# Fitting an antibody to the helix and strands of NapD

The surface this binder covers runs from an exposed helix onto the neighbouring strands of the target, the chaperone NapD from unclassified Desulfobacteraceae. The binder is an antibody Fv, numbered sequentially along each chain. All structures and binding outcomes here are computed, and none comes from an experiment.

Target sequence: MPIGGFVVNAQPEFVNEVAGELSDIDDVEVYGFDEKGNIVAVIDSESSTIMEAQVKKIEGLDSVLTVGVAYLHAEDEVEKIENGELVIDNPFQNRKKH

Starting binder: VH: EVQLQESGPSLVKPSQTLSLTCSVTGDSIIYGQWSWIRKFPGNKLEYMGYITFSGSTYYHPSLKSRISITRDTSKNQHYLQLSSVTTEDTATYYCANILQAYWGEGTLVTVSA VL: DIVLTQSPATLSVTPGDSVSLSCRASQSISKNLHWYQQKSHESPRLLIKYAKKLVSGIPSRFSGSGSGTDFTLSINSVETEDFGMYFCQQMLSLPYTFGGGTKLEIK

Here is the predicted structure of the unmutated complex.
């Protein structure tokens, strides 16, 4: 089952509300947020297809500006990264959950 | 299983600095918002402040002149320092990641002459 | 600061009763309201986050409702292990604040 860490950047004045909206999305867990509008969310979903659907749902929220990938651990996602089909942006300096 | 454990002295003299450590196992502290909360005699809870995944801190305004929250990511620990303590700082101190529902067991700190 | 007012201060019930605990915010906090249980000599235990999302491992007899300023924690058929203190907490606006608590005690 894939697990991915994401940085959701929201308009700063709405960061706490967006964190609440994220918590309502299946498979999404909010780990924390800051006053600059950055929200750390983890998606632990049944498949990469479900994970992509949840990311698109997050991107569609009104106050969400961007969604960046911080960490991705999935067999099929690893294969896409090795093939150059998926580019990972790691704003957390490659710190990883074991 | 994620575990949080507070450690530090249980007795501190007035005017000294209270220093506590939160040791985290089973998860990395670079992924969250790590808070300090205290419970006074009489069951009153106070949110003291936090340090985030980015290293940003927040402190309760009533404590801002006396509090410092820091971390050491290589040790997977975060720390509370509260200077110039008085007997009114006697409380049980907890470290927590509220959104992940992780709480330490708490440590009673008594401030007494 | 956002003030959370919990009522009643004490609620005396018999095991098997169903109860509701109130938390009222001094201004809208949308759904940024969390509920805790704290028994004597234990750490707070998160029950409900974001007004109504049940935390994994918490019994389904606990539920939360409300949005804005008025929030309710409901316990369907209280069990003997449920007696203790209950706190609400808001995390919409700094400083984050707790309610004064409701003591659930055996009648």
């Amino acid at each position: 089952m894939p697990i991915g860490g994401f940085v959701v950047n929201a308009q700063p004045e709405f960061v706490n509300e967006v964190a609440g909206e994220l918590s309502d999305i299946d498979d999404v867990e909010v780990y924390g947020f800051d006053e600059k509008g950055n929200i750390v969310a983890v998606i632990d979903s049944e498949s990469s297809t479900i994970m992509e659907a949840q990311v698109k749902k997050i991107e569609g929220l009104d106050s969400v500006l961007t969604v960046g990938v911080a960490y991705l651990h999935a067999e099929d996602e690893v294969e896409k990264i090795e093939n150059g089909e998926l580019v990972i942006d790691n704003p957390f300096q490659n710190r990883k959950k074991h | 299983e994620v575990q949080l454990q507070e450690s530090g002295p249980s007795l501190v003299k007035p005017s000294q600095t209270l220093s506590l450590t939160c040791s985290v196992t089973g998860d990395s502290i670079i992924y969250g918002q790590w808070s300090w909360i205290r419970k006074f005699p009489g069951n009153k809870l106070e949110y003291m402040g936090y340090i985030t995944f980015s290293g940003s801190t927040y402190y309760h305004p009533s404590l801002k002149s006396r509090i410092s929250i820091t971390r050491d990511t290589s040790k997977n620990q975060h720390y509370l320092q509260l200077s110039s303590v008085t007997t009114e700082d006697t409380a049980t101190y907890y470290c927590a990641n509220i959104l992940q529902a992780y709480w330490g067991e708490g440590t009673l700190v008594t401030v007494s002459a | 600061d956002i003030v959370l007012t919990q009522s009643p201060a004490t609620l005396s019930v018999t095991p098997g009763d169903s109860v509701s605990l109130s938390c009222r915010a001094s201004q809208s906090i949308s759904k940024n309201l969390h509920w805790y249980q704290q028994k004597s000599h234990e750490s707070p235990r998160l029950l409900i986050k974001y007004a109504k999302k049940l935390v994994s491992g918490i019994p389904s007899r606990f539920s939360g409702s409300g949005s804005g300023t008025d929030f309710t924690l409901s316990i369907n058929s209280v069990e003997t292990e449920d007696f203790g203190m209950y706190f609400c907490q808001q995390m919409l606006s700094l400083p984050y604040t707790f309610g004064g608590g409701t003591k659930l005690e055996i009648k």

At the outset, the light chain lies along the target's helix from N16 to D24, while the heavy chain covers Y31 and F33 on the strands. This design is our first running best.

## The strands and the start of the helix

Are D to E at heavy-chain position 27 and Y to N at light-chain position 96 tolerated? No, predicted affinity falls. Heavy-chain D27 only grazes the target's Y31, and light-chain Y96 only brushes its N16 and F33. The variant has no reliable pose, and such faint contacts do not explain why.

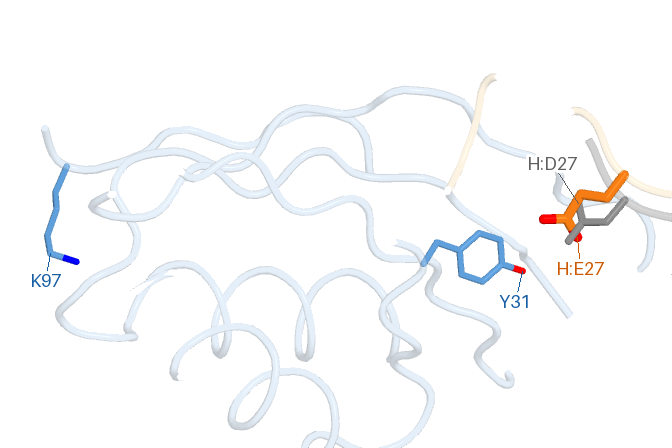
Heavy-chain D to E at position 27 near the target's Y31 and K97, with the old side chain gray, the new one orange and target residues blue. Here and below, any dashes link polar atoms that lie close in one sampled model; the discussion ignores those that don't recur across predictions.

If the binder carried G to Y at heavy-chain position 32 and L to Y at light-chain position 92, would predicted binding strengthen? No, it would weaken. The glycine hardly reaches the target's Y31, while the leucine rests against its N16 and hydrogen-bonds to it through the backbone. No dependable pose emerges, perhaps because one of the new rings crowds the interface.

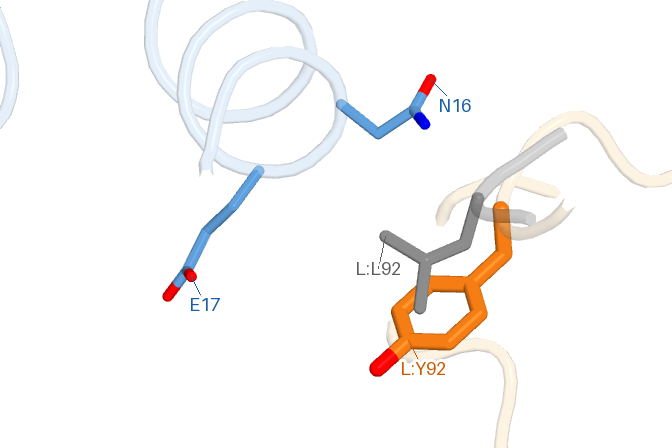
Light-chain L to Y at position 92, beside the target's N16 and E17.

Does the binder do better with D to E at heavy-chain position 27 and L to Q at heavy-chain position 99? No, it is predicted to bind worse, with an uncertain pose. The leucine sits against the target's F33, and a polar amide may suit that ring poorly, though the mutation at 27 could also be responsible.

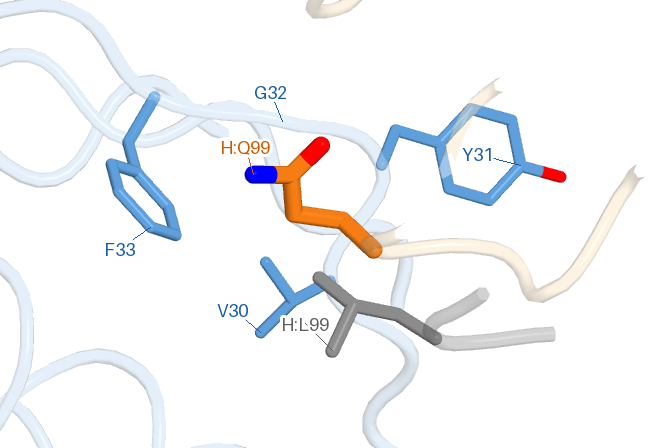
Heavy-chain L to Q at position 99, with target residues V30 to F33.

Which way, if any, would Q to T at heavy-chain position 100 and K to N at light-chain position 49 move predicted binding? Downward. The glutamine touches the target's E29 and Y31, and the framework lysine forms a salt bridge with E29. The variant finds no settled pose, plausibly because both replacements are shorter and the positive charge is gone.

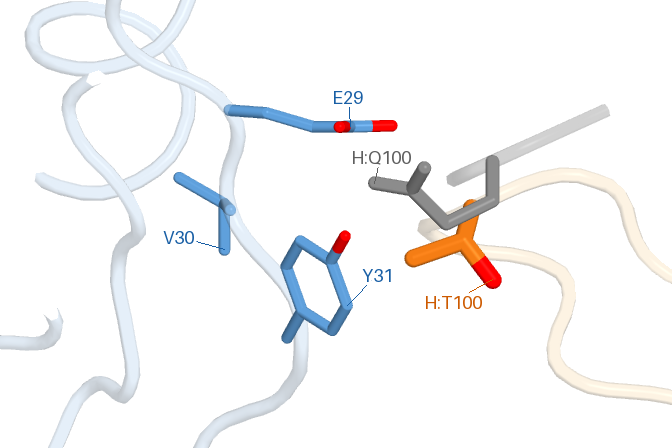
Heavy-chain Q to T at position 100, near the target's E29, V30 and Y31.

What happens with F to A at heavy-chain position 53 and L to T at light-chain position 92? Predicted binding deteriorates, and the pose becomes unreliable. The phenylalanine fills a largely hydrophobic patch formed by the target's F33, N38, V40 and F92, which alanine is probably too small to cover. The simultaneous change beside the target's N16 may contribute too.

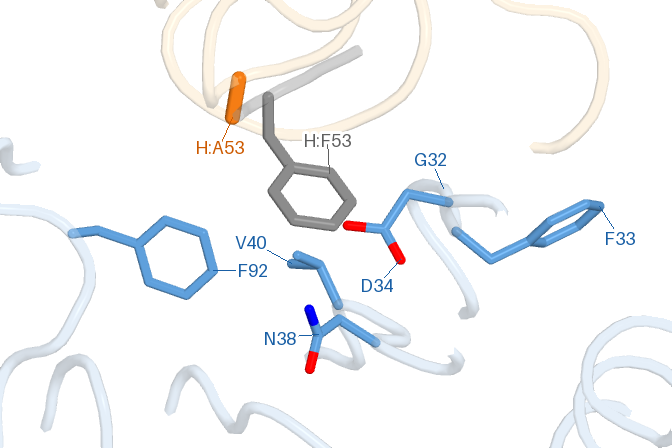
Heavy-chain F to A at position 53, overlaid on the earlier pose among the target's F33, N38, V40 and F92.

Is there any binding penalty from Q to V at heavy-chain position 100? None is predicted, and no bonus either. Valine gives up the glutamine's contacts with the target's E29 and Y31, while heavy-chain L99 now reaches Y31 and some contacts elsewhere slip. The glutamine looks dispensable, but the starting design remains the running best.

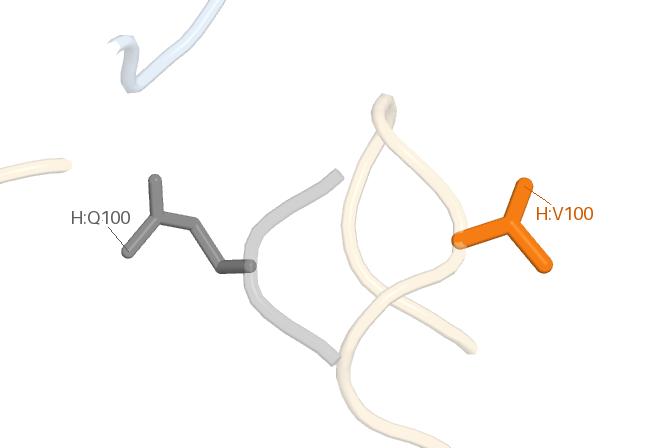
Heavy-chain Q to V at position 100, with the old binder overlaid on the new pose and no target residue close enough to draw.

## Both ends of the helix and the patch around F33

Is K to R at light-chain position 53 tolerated? No, affinity is predicted to drop. The lysine lies against the target's S23 and hydrogen-bonds to its backbone. Arginine keeps the charge yet yields no trustworthy pose, suggesting that its broad, flat tip fits this end of the helix less well.

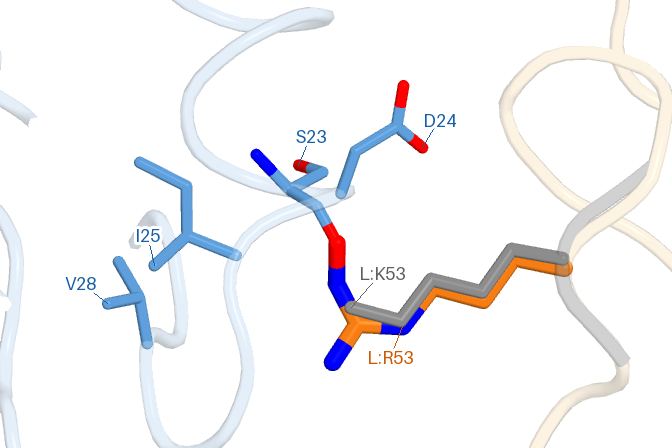
Light-chain K to R at position 53, near the target's S23 and D24.

Would D to E at heavy-chain position 27 with L to I at light-chain position 92 strengthen binding? No, the prediction is weaker, without a convincing pose. Isoleucine branches closer to the backbone, which might disturb the hydrogen bond to the target's N16. However, the glutamate at 27 has only appeared in pairs, so the two effects cannot be separated.

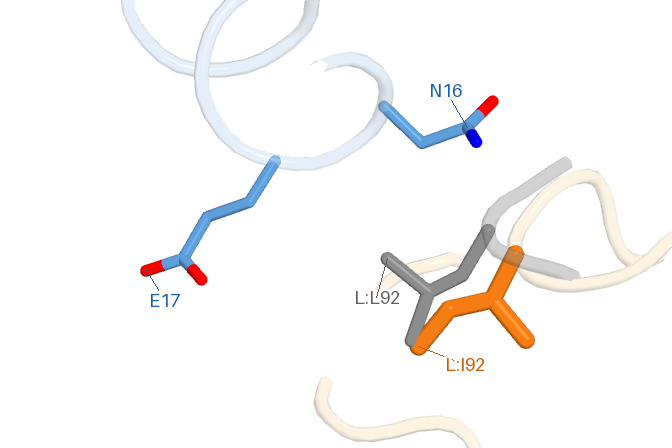
Light-chain L to I at position 92, beside the target's N16 and E17.

Does the binder bind better with S to L at heavy-chain position 54? No, worse, according to the prediction. The serine just skims the target's D34, and the leucine variant cannot be placed reliably. A greasy side chain may be unwelcome beside that exposed acid.

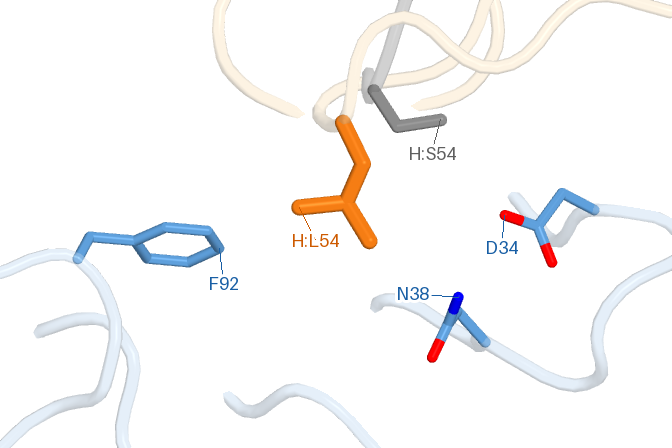
Heavy-chain S to L at position 54, near the target's D34, N38 and F92.

In what direction would L to H at heavy-chain position 99 move predicted binding? Down. Leucine's contact with the target's F33 gives way to an uncertain pose. With no second mutation involved, this suggests that the position prefers a nonpolar side chain.

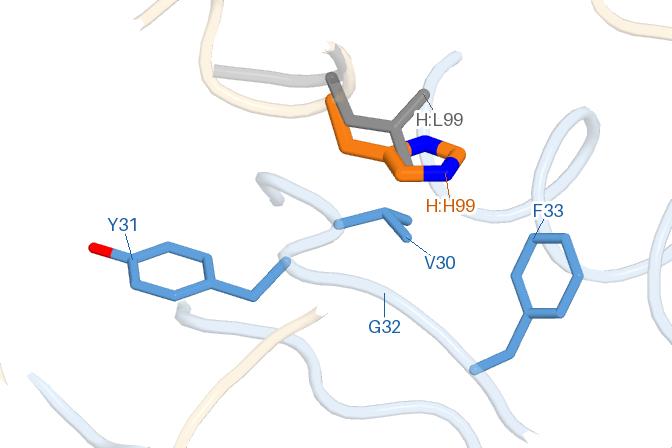
Heavy-chain L to H at position 99, with target residues V30 to F33.

## Around the target's Y31, E17 and E35

What happens when the binder carries G to K at heavy-chain position 32 and N to V at light-chain position 32? Predicted binding improves, making this the running best. The lysine lies against the target's Y31, which glycine scarcely reached. The valine keeps asparagine's contact with the target's N16 and adds E17, which light-chain S30 and L92 now also meet. Either mutation, or both, could account for the gain.

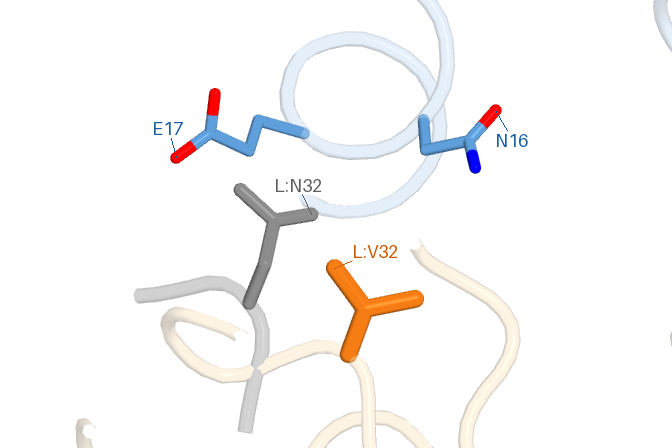
Light-chain N to V at position 32, beside the target's N16 and E17.

Any penalty from S to D at heavy-chain position 54 and L to K at light-chain position 92? None: the pair is a predicted bonus and joins the running best. Lysine keeps leucine's contact with the target's E17, adds a salt bridge to it and hydrogen-bonds to the backbone of E13, in place of the earlier bond to N16. The aspartate, replacing a serine with no stable contact, sits near the like-charged D34 of the target. The lysine therefore seems the likelier source of the gain, though it is not tested alone.

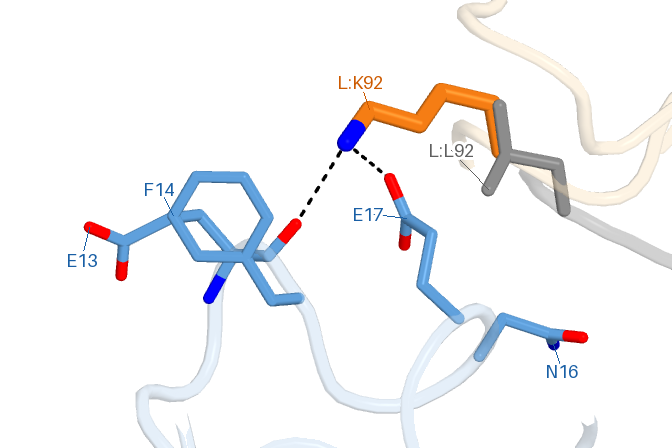
Light-chain L to K at position 92, among the target's E13, F14, N16 and E17.

Is Y to A at heavy-chain position 58 tolerated? Yes, and predicted affinity even improves, so the alanine stays. The tyrosine has no lasting contact, whereas alanine touches the target's E35. Heavy-chain Q33 also settles against the target's G32 and F33, and heavy-chain I30 gains a backbone hydrogen bond to N90, although light-chain Y50 loses bonds to the helix. Removing the ring may let the heavy chain sit closer.

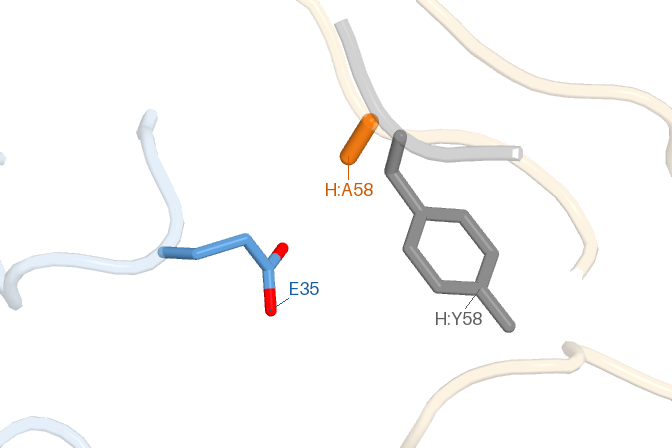
Heavy-chain Y to A at position 58, next to the target's E35.

## The strands and the loop around F92

If the binder carried F to L at heavy-chain position 53, would predicted binding get stronger? No, it would weaken. Leucine still touches the target's G32, F33 and V40 and picks up D34 and N38, but it loses F92 and the backbone hydrogen bond to N90. Heavy-chain I30 lets go of N90 too. The ring apparently helps hold this loop against the binder, and the running best keeps it.

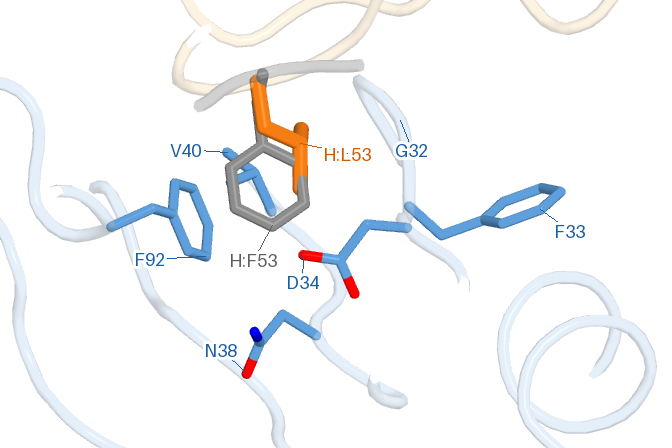
Heavy-chain F to L at position 53, among the target's G32, F33, V40 and F92.

Does the binder do better with heavy-chain Y to N at position 31, L to F at position 99 and Q to V at position 100? Yes, it is predicted to bind better, and the mutations are kept. Asparagine gives up tyrosine's contacts with the target's I88, D89 and P91, but retains Y31 and F92 and hydrogen-bonds to N90. Phenylalanine shifts from leucine's partner, the target's F33, to A19, S23 and V30, where helix meets strand. Valine drops glutamine's hydrogen bond to the target's E29, which now forms a salt bridge with heavy-chain K32. The valine was neutral in an earlier setting, but no single mutation can be credited here.

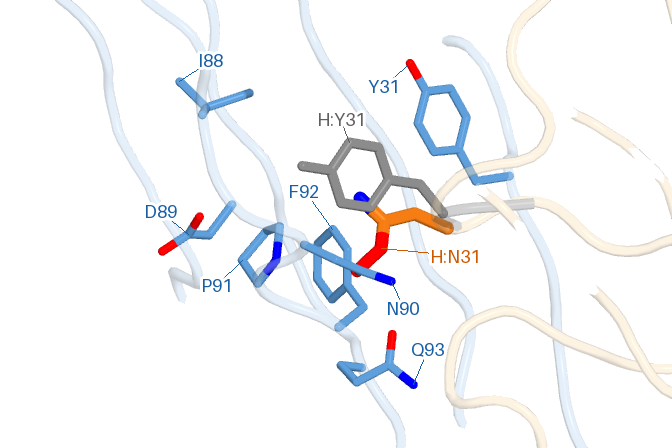
Heavy-chain Y to N at position 31, with the target's Y31 and loop residues I88 to Q93.

## What this surface asks of a binder

That design is the best overall, with a confidently modelled interface and far better predicted binding than the start. It carries heavy-chain N31, K32, D54, A58, F99 and V100, plus light-chain V32 and K92.

Final binder: VH: EVQLQESGPSLVKPSQTLSLTCSVTGDSIINKQWSWIRKFPGNKLEYMGYITFDGSTAYHPSLKSRISITRDTSKNQHYLQLSSVTTEDTATYYCANIFVAYWGEGTLVTVSA VL: DIVLTQSPATLSVTPGDSVSLSCRASQSISKVLHWYQQKSHESPRLLIKYAKKLVSGIPSRFSGSGSGTDFTLSINSVETEDFGMYFCQQMKSLPYTFGGGTKLEIK

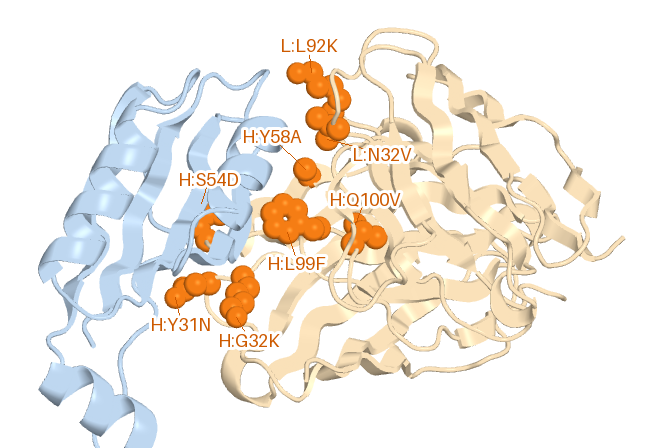
The final complex, with the target pale blue, the binder pale orange and side chains that differ from the start as orange spheres.

The predictions favor a hydrophobic centre. Heavy-chain 53 wants an aromatic ring against the target's F33, V40 and F92, and heavy-chain 99 a nonpolar side chain, with phenylalanine reaching A19 and V30. Nearby, heavy-chain N31 and Q33 supply hydrogen bonds to the target's loop and strand.

Around that centre, the favored design meets acids with lysines: heavy-chain 32 at the target's E29, light-chain 53 at D24 and light-chain 92 at E17, where light-chain V32 also rests. Heavy-chain 58 does better small, and heavy-chain 100 needs no direct contact.

The predictions argue against leucine at heavy-chain 53 or 54, histidine at heavy-chain 99 and arginine at light-chain 53, each worse on its own. The other unfavorable mutations appear only in pairs, so those warnings are less certain.